The target is a Rieske (2Fe-2S) protein from Actinomycetota.

Here is its sequence: MTWHDAGAVSQLESEGRVVTRVAGREIGVVRGPDGELHGIRNRCPHHGGPLCFGTVRERLVGNPGRYEPSGRLVLHCPWHGWEFDLASGVCVDEPTMRAAVYAVRIEDGRVFVDA

And here is the starting nanobody, which we number sequentially along the chain: QVQLQESGGGLVQAGGSLTLSCAVSGLTSGILLVGWFRQAPGKEREFVAAITSNGVLTYYTDSVKGRFTISRDNAKNTVFLQMNSLKPEDTAVYYCAALTVTRDSSGYYQVKLDYWGQGTQVTVSS

Predicted structure:
């Protein structure tokens, strides 16, 4: 495992993600609404879409007319709308599918991923 | 707020080549990707290719890999789709689209595919 420079913190703050190629893989760092950082593979396991360009949402649970916040953040794949738990990378609707997750840290205005 | 204008469509023989252009203007901060979609008669609009705003990463649907190349001119805010080895199956209206991000008042980054050009017709004769 090795720490790799993934991009500028300023880009992460303004766009909510930085995505780069690291060790032959596309990896993104995605910023949640509370400022927490999540390293995740930028490849949707469904059909290879660019997962880290999706929207982070809080998943609602319940029935039509009575949905409640779940406390669970998901990342929506922009191509087919599949949802992945932001912390674990596990697909909500197909738990046997997952995107790899990575440790993240900030140093000197740069974001690093452990890949 | 983001404006997209396609050009370069037309009629071409199978095996031929064509370059599409997408001029991007207006409020361009917050663009994550610019890409191309196409819609053939009677079919749903489908993704073709996309490029990141910094030009580093590109994405293609499988049916165009090796034949189509997306690129950008950083100085002119223009995205190009070079289409080689064209087939009749590539016949469609091609749309340029921009994936944008904004941060809402709750701190969530909202990503939307809301900006589309008017489309340009590509017709590949057999």

Nothing here rests on a binding measurement; every structure and every effect is a prediction.

Our first mutant changes V to Q at position 111, in the binder's CDR3. The valine rests against the target's G54, and its backbone makes a hydrogen bond to the target's T55. This mutation, applied to the starting nanobody, is predicted to yield a looser binder. The glutamine finds hydrogen bonds to the target backbone at F53 and G54, but both of the valine's contacts go, and the binder's Y59 stops leaning on the target's E26. A long, flexible side chain probably fits this spot less well than a compact one. The starting design remains the reference, the best so far, against which we judge each mutant.

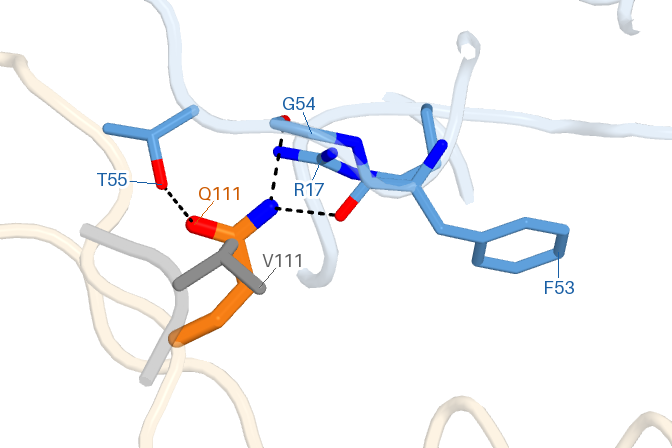
V to Q at position 111, with the old side chain in gray, the new one in orange, and the target's R17, F53, G54 and T55 in blue. Here and below, any dashes link polar atoms that lie close in one sampled model; the text goes by what most predictions agree on, which may be fewer bonds.

Now we move to CDR1 and change L to D at position 32. This leucine lies against the target's E15, R17 and F53. In the predicted complex, the mutant binds far less tightly than the reference. It does not settle into a reliable position on the target, so we have no new contacts to read. We can infer that a short, charged side chain is a poor substitute for a hydrophobic one beside F53, and the nearby E15 may repel it too.

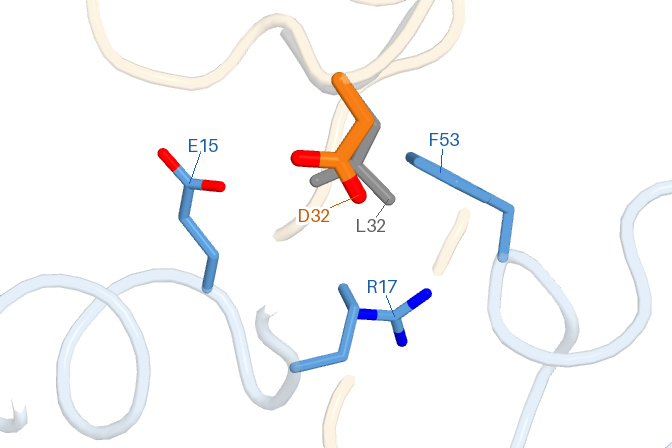
L to D at position 32, beside the target's E15, R17 and F53.

What about the opposite charge, L to R at position 32? We are replacing the same leucine, with its contacts to the target's E15, R17 and F53. Following this mutation, the target is expected to be bound far worse than by the reference. Once again, the placement of the binder is too uncertain to interpret. Although the target offers both an acid and a base here, neither charge suits the site, which suggests that the leucine's nonpolar surface is what matters. The leucine stays.

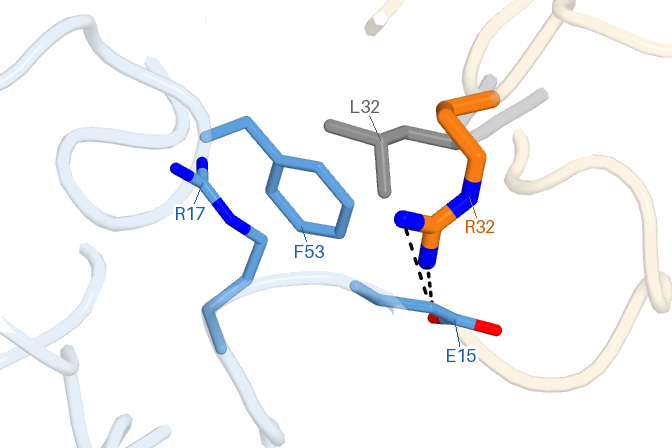
L to R at position 32, beside the target's E15, R17 and F53.

The next mutant carries two mutations, L to F at position 57 and V to T at position 111. The leucine, in CDR2, touches the target's V19 and E26, while the valine has its contact with G54 and its backbone bond to T55. The predicted affinity conferred by the pair exceeds that of the reference. The phenylalanine keeps the leucine's partners and extends along the target strand to T20 and R21. The threonine keeps what valine had and adds hydrogen bonds to the target backbone at F53 and T55. Elsewhere, the binder's A50 meets the target's W79.

A broader ring plausibly covers more of the strand, and threonine, unlike glutamine, offers a polar group while preserving valine's branched shape. We cannot divide the credit between them, though. Both go forward in the new reference.

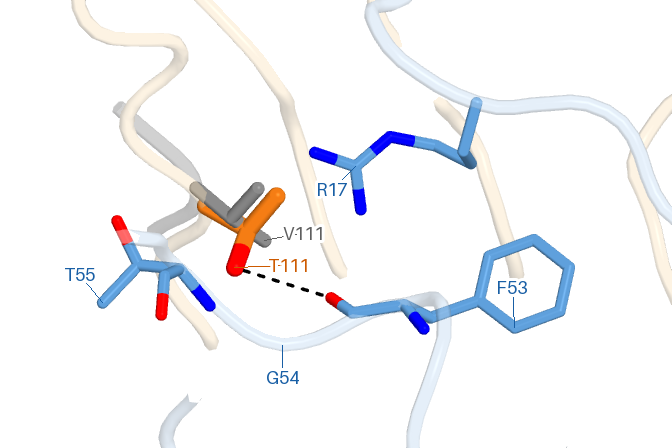
V to T at position 111, with the target's R17, F53, G54 and T55.

Back in CDR1, we change L to M at position 33, where the leucine touches the target's F53. Applied to the reference, this yields a binder predicted to be about equivalent. The methionine holds on to F53 and reaches the target's P50 as well, while the binder's A50 loses touch with W79. Either hydrophobic side chain seems able to serve here, and with no clear gain we keep the leucine.

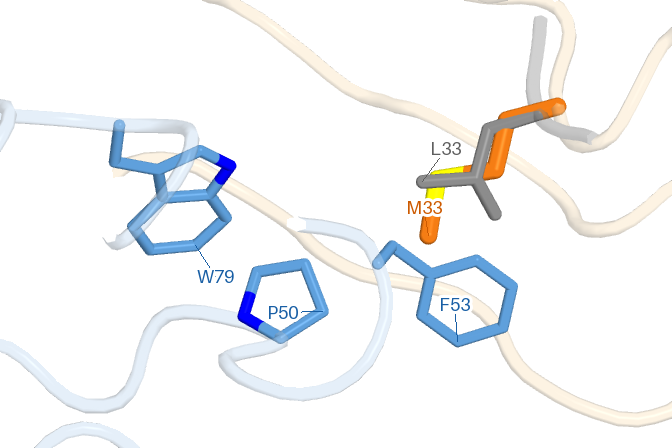
L to M at position 33, with the target's P50, F53 and W79.

Next comes Q to S at position 110, in CDR3, where the glutamine makes a hydrogen bond to the target's T55. The modelled complex with this mutant is tighter than that with the reference. Yet the serine only grazes T55, and the added contact is elsewhere, between the binder's L33 and the target's W79. So the glutamine's hydrogen bond appears dispensable. Perhaps a smaller side chain lets the loop settle more comfortably, although the contacts do not establish that. The serine joins the reference.

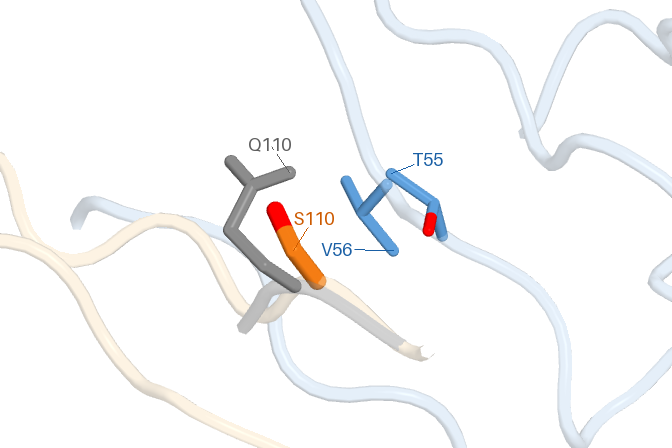
Q to S at position 110, near the target's T55 and V56.

Now take two neighbors in CDR3 together, Y to I at position 108 and Y to E at position 109. The binder's Y108 lies across the target's P33, V56, R57, E58 and L73. Its Y109 sits against the target's E13, E15, G16 and R31, makes hydrogen bonds to R31 and the backbone of E13, and pairs backbone to backbone with V56. Following these mutations, the target is predicted to be bound far worse than by the reference.

The isoleucine makes no lasting contact, and the glutamate merely brushes T55. The disturbance spreads to CDR1: the binder's L32 leaves E15 and R17, and its L33 trades W79 for P50. The binder's L99 picks up the target's P78. Losing both broad rings probably unseats the loop, and an acid may be unwelcome near E13 and E15, but we cannot say which mutation costs more. We keep both tyrosines.

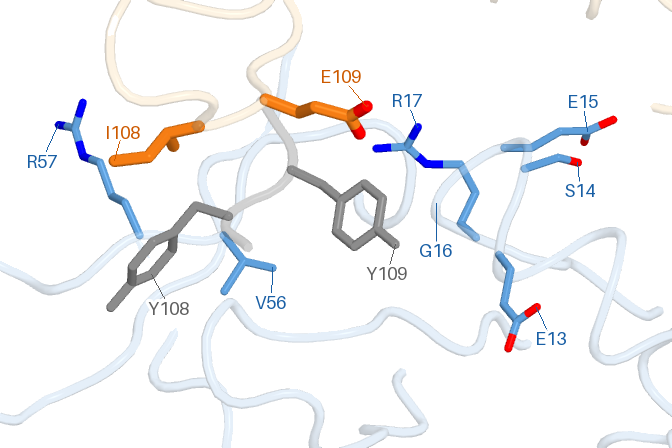
Y to I at position 108 and Y to E at position 109, with the target's E13 through R17, V56 and R57.

In CDR2, we change Y to S at position 59. This tyrosine makes hydrogen bonds to the target's E26 and N42, and presses against E26, P50 and F53. The computed affinity conferred by the serine trails that of the reference. The new side chain has no persistent partner, and the binder's F57 and Y109 let go of the target's R21 and E13, respectively. Serine still has a hydroxyl, but presumably it needs the ring to carry that group to the target and fill the space on the way. The tyrosine stays.

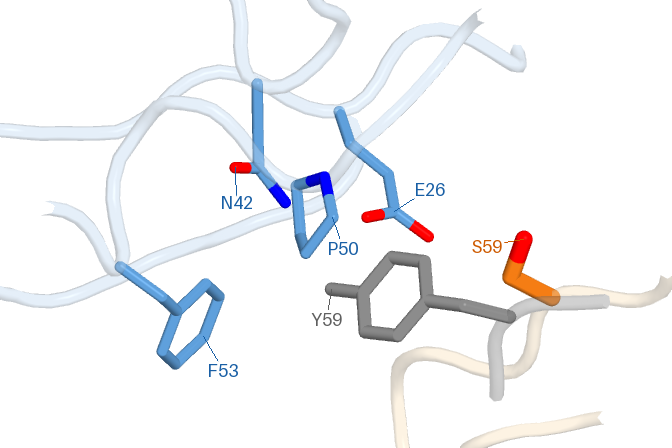
Y to S at position 59, with the target's E26, N42, P50 and F53.

We return to CDR3 for S to D at position 106, where the serine makes only a glancing contact with the target's P33. This mutation yields a binder that is predicted to match the reference, more or less. The aspartate is just as loosely associated with P33. The position probably faces mostly solvent, where a charge costs little and earns little, and the reference is unchanged.

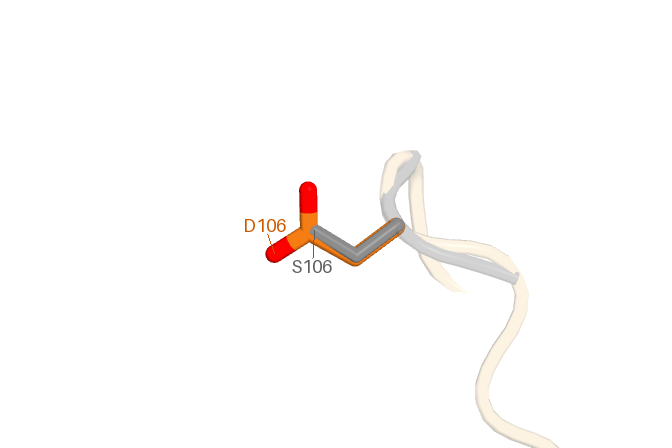
S to D at position 106, with no target residue near enough to be drawn.

Now consider S to T at position 110, replacing the serine that skims the target's T55. The mutant is expected to bind the target about as tightly as the reference does. Threonine, with its extra methyl group, makes fuller contact with T55, to no evident benefit. Taken with the glutamine result, this suggests that a small side chain suits the position and that its grip on T55 matters little. We stay with serine.

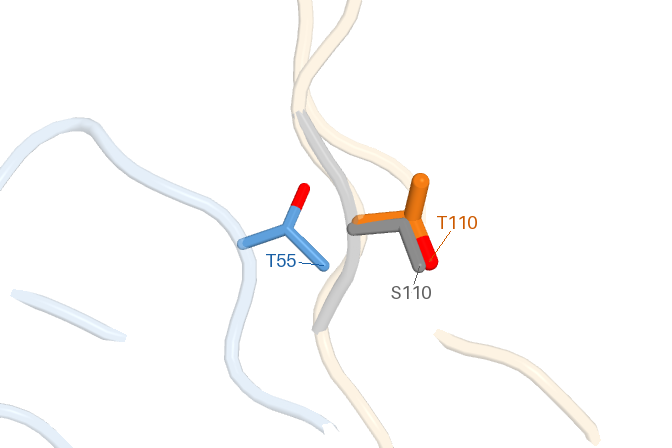
S to T at position 110, next to the target's T55.

Here is Y to F at position 108, which removes the hydroxyl from the ring lying across the target's P33, V56, R57, E58 and L73. Following this mutation, the target should be bound about as well as by the reference, according to the prediction. Phenylalanine keeps all the same partners, so the ring seems to do the work and the hydroxyl looks optional. The reference retains its tyrosine.

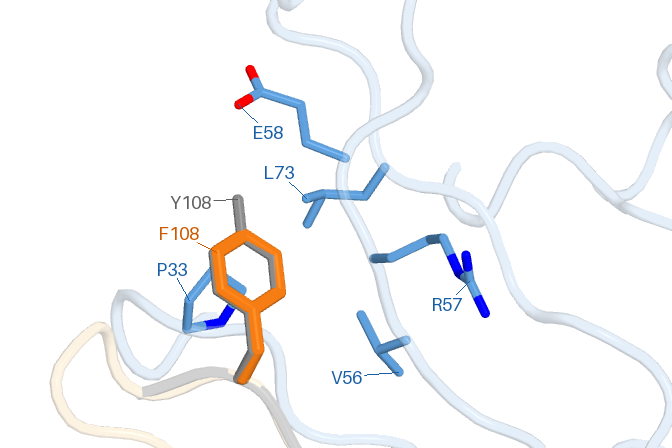
Y to F at position 108, with the target's P33, V56, R57, E58 and L73.

Farther along CDR3, we change L to Y at position 113. The leucine is only just in touch with the target's W79. The predicted affinity conferred by this mutation exceeds that of the reference. The tyrosine, however, has no stable contact with the target, and the binder's L33 and F37 both lose contact with W79. The contacts do not explain this result; an effect on the loop's own shape is possible, but that is a guess. The mutant becomes our reference.

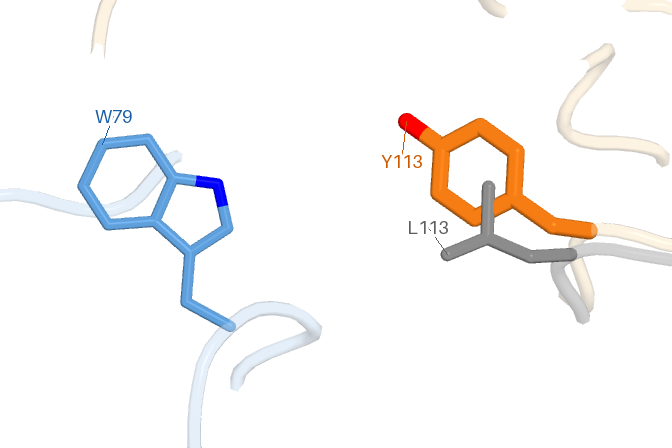
L to Y at position 113, near the target's W79.

The next mutant combines L to Q at position 32 with F to V at position 57. Recall that the leucine meets the target's E15, R17 and F53, and the phenylalanine spans V19, T20, R21 and E26. Together, these mutations yield a far looser binder in the prediction. The glutamine stays against F53 and makes a hydrogen bond to the backbone of E15, but no longer nestles against E15 and R17. The valine reaches only E26. Both sites give up nonpolar coverage, which fits what we have seen at these positions, though neither mutation can be blamed alone. We keep neither.

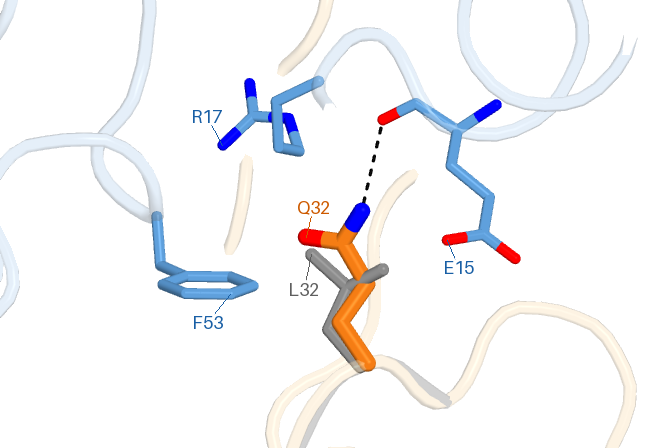
L to Q at position 32, beside the target's E15, R17 and F53.

We come again to S to D at position 106, now with the binder's Y113 in place. The serine still makes only light contact with the target's P33. The modelled complex is about as tight as that of the reference. Aspartate also just brushes P33, which supports the idea that this position lies at the fringe of the interface. The serine remains.

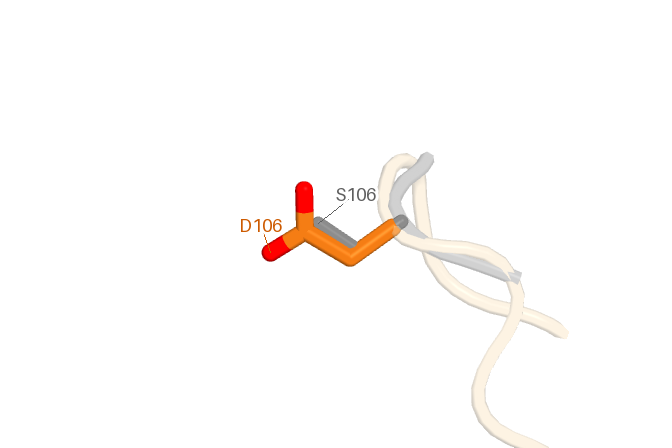
S to D at position 106 in the newer reference, with no target residue close enough to show.

Now we change Y to K at position 59, replacing the tyrosine that bonds to the target's E26 and N42 and rests against E26, P50 and F53. Following this mutation, the target is predicted to be bound far worse than by the reference. The lysine does form a salt bridge with E26, makes a hydrogen bond to the backbone of N42 and touches P50, but it misses F53. As with serine, the likely problem is the missing ring, and even a complementary charge does not make up for it. We keep the tyrosine.

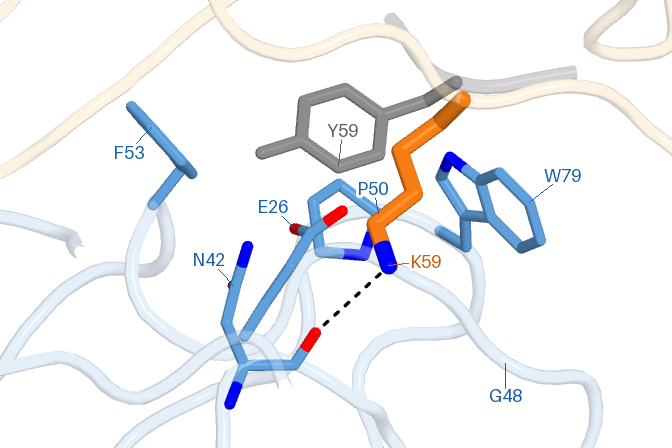
Y to K at position 59, with the target's E26, N42, G48, P50, F53 and W79.

That leaves the best design overall, which carries L to F at position 57, Q to S at position 110, V to T at position 111 and L to Y at position 113. It is predicted to bind far better than the starting nanobody, and its interface is modelled with confidence.

Here is its sequence: QVQLQESGGGLVQAGGSLTLSCAVSGLTSGILLVGWFRQAPGKEREFVAAITSNGVFTYYTDSVKGRFTISRDNAKNTVFLQMNSLKPEDTAVYYCAALTVTRDSSGYYSTKYDYWGQGTQVTVSS

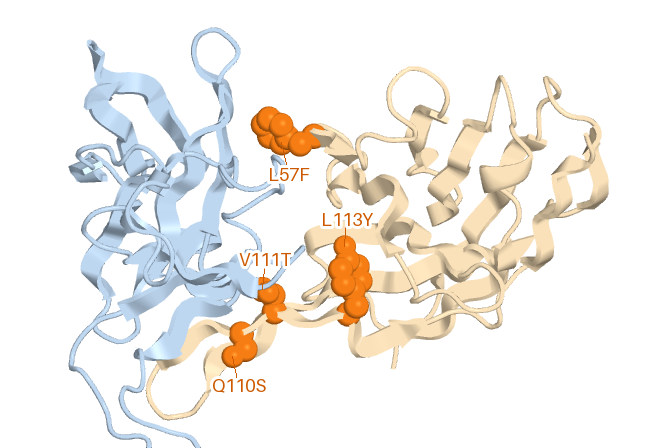
The whole final complex, with the target in pale blue, the binder in pale orange, and the side chains that differ from the start as orange spheres.

So what does this target want from a binder? The predictions favor a largely nonpolar and aromatic surround for the target's F53, which is touched by the binder's L32, L33, T52, Y59, L99 and T111. They favor leucine at binder position 32, leucine or methionine at 33, and at 59 a tyrosine, whose ring meets the target's P50 and F53 while it bonds to E26 and N42. On the other flank, they favor an aromatic ring at 108, with or without a hydroxyl, alongside tyrosine at 109, which engages the target's E13, E15 and R31.

Phenylalanine at binder position 57 and threonine at 111 are favored as a pair, one covering the target strand from V19 to R21 and the other bonding to the backbone around G54. A small serine or threonine suits 110, tyrosine is preferred to leucine at 113 for reasons we cannot see, and 106 accepts serine or aspartate. The predictions argue against a charge at 32, glutamine at 111, and giving up the ring at 59 or the paired rings at 108 and 109. At this site, a new hydrogen bond or salt bridge is not expected to repay the loss of a well-fitted nonpolar surface.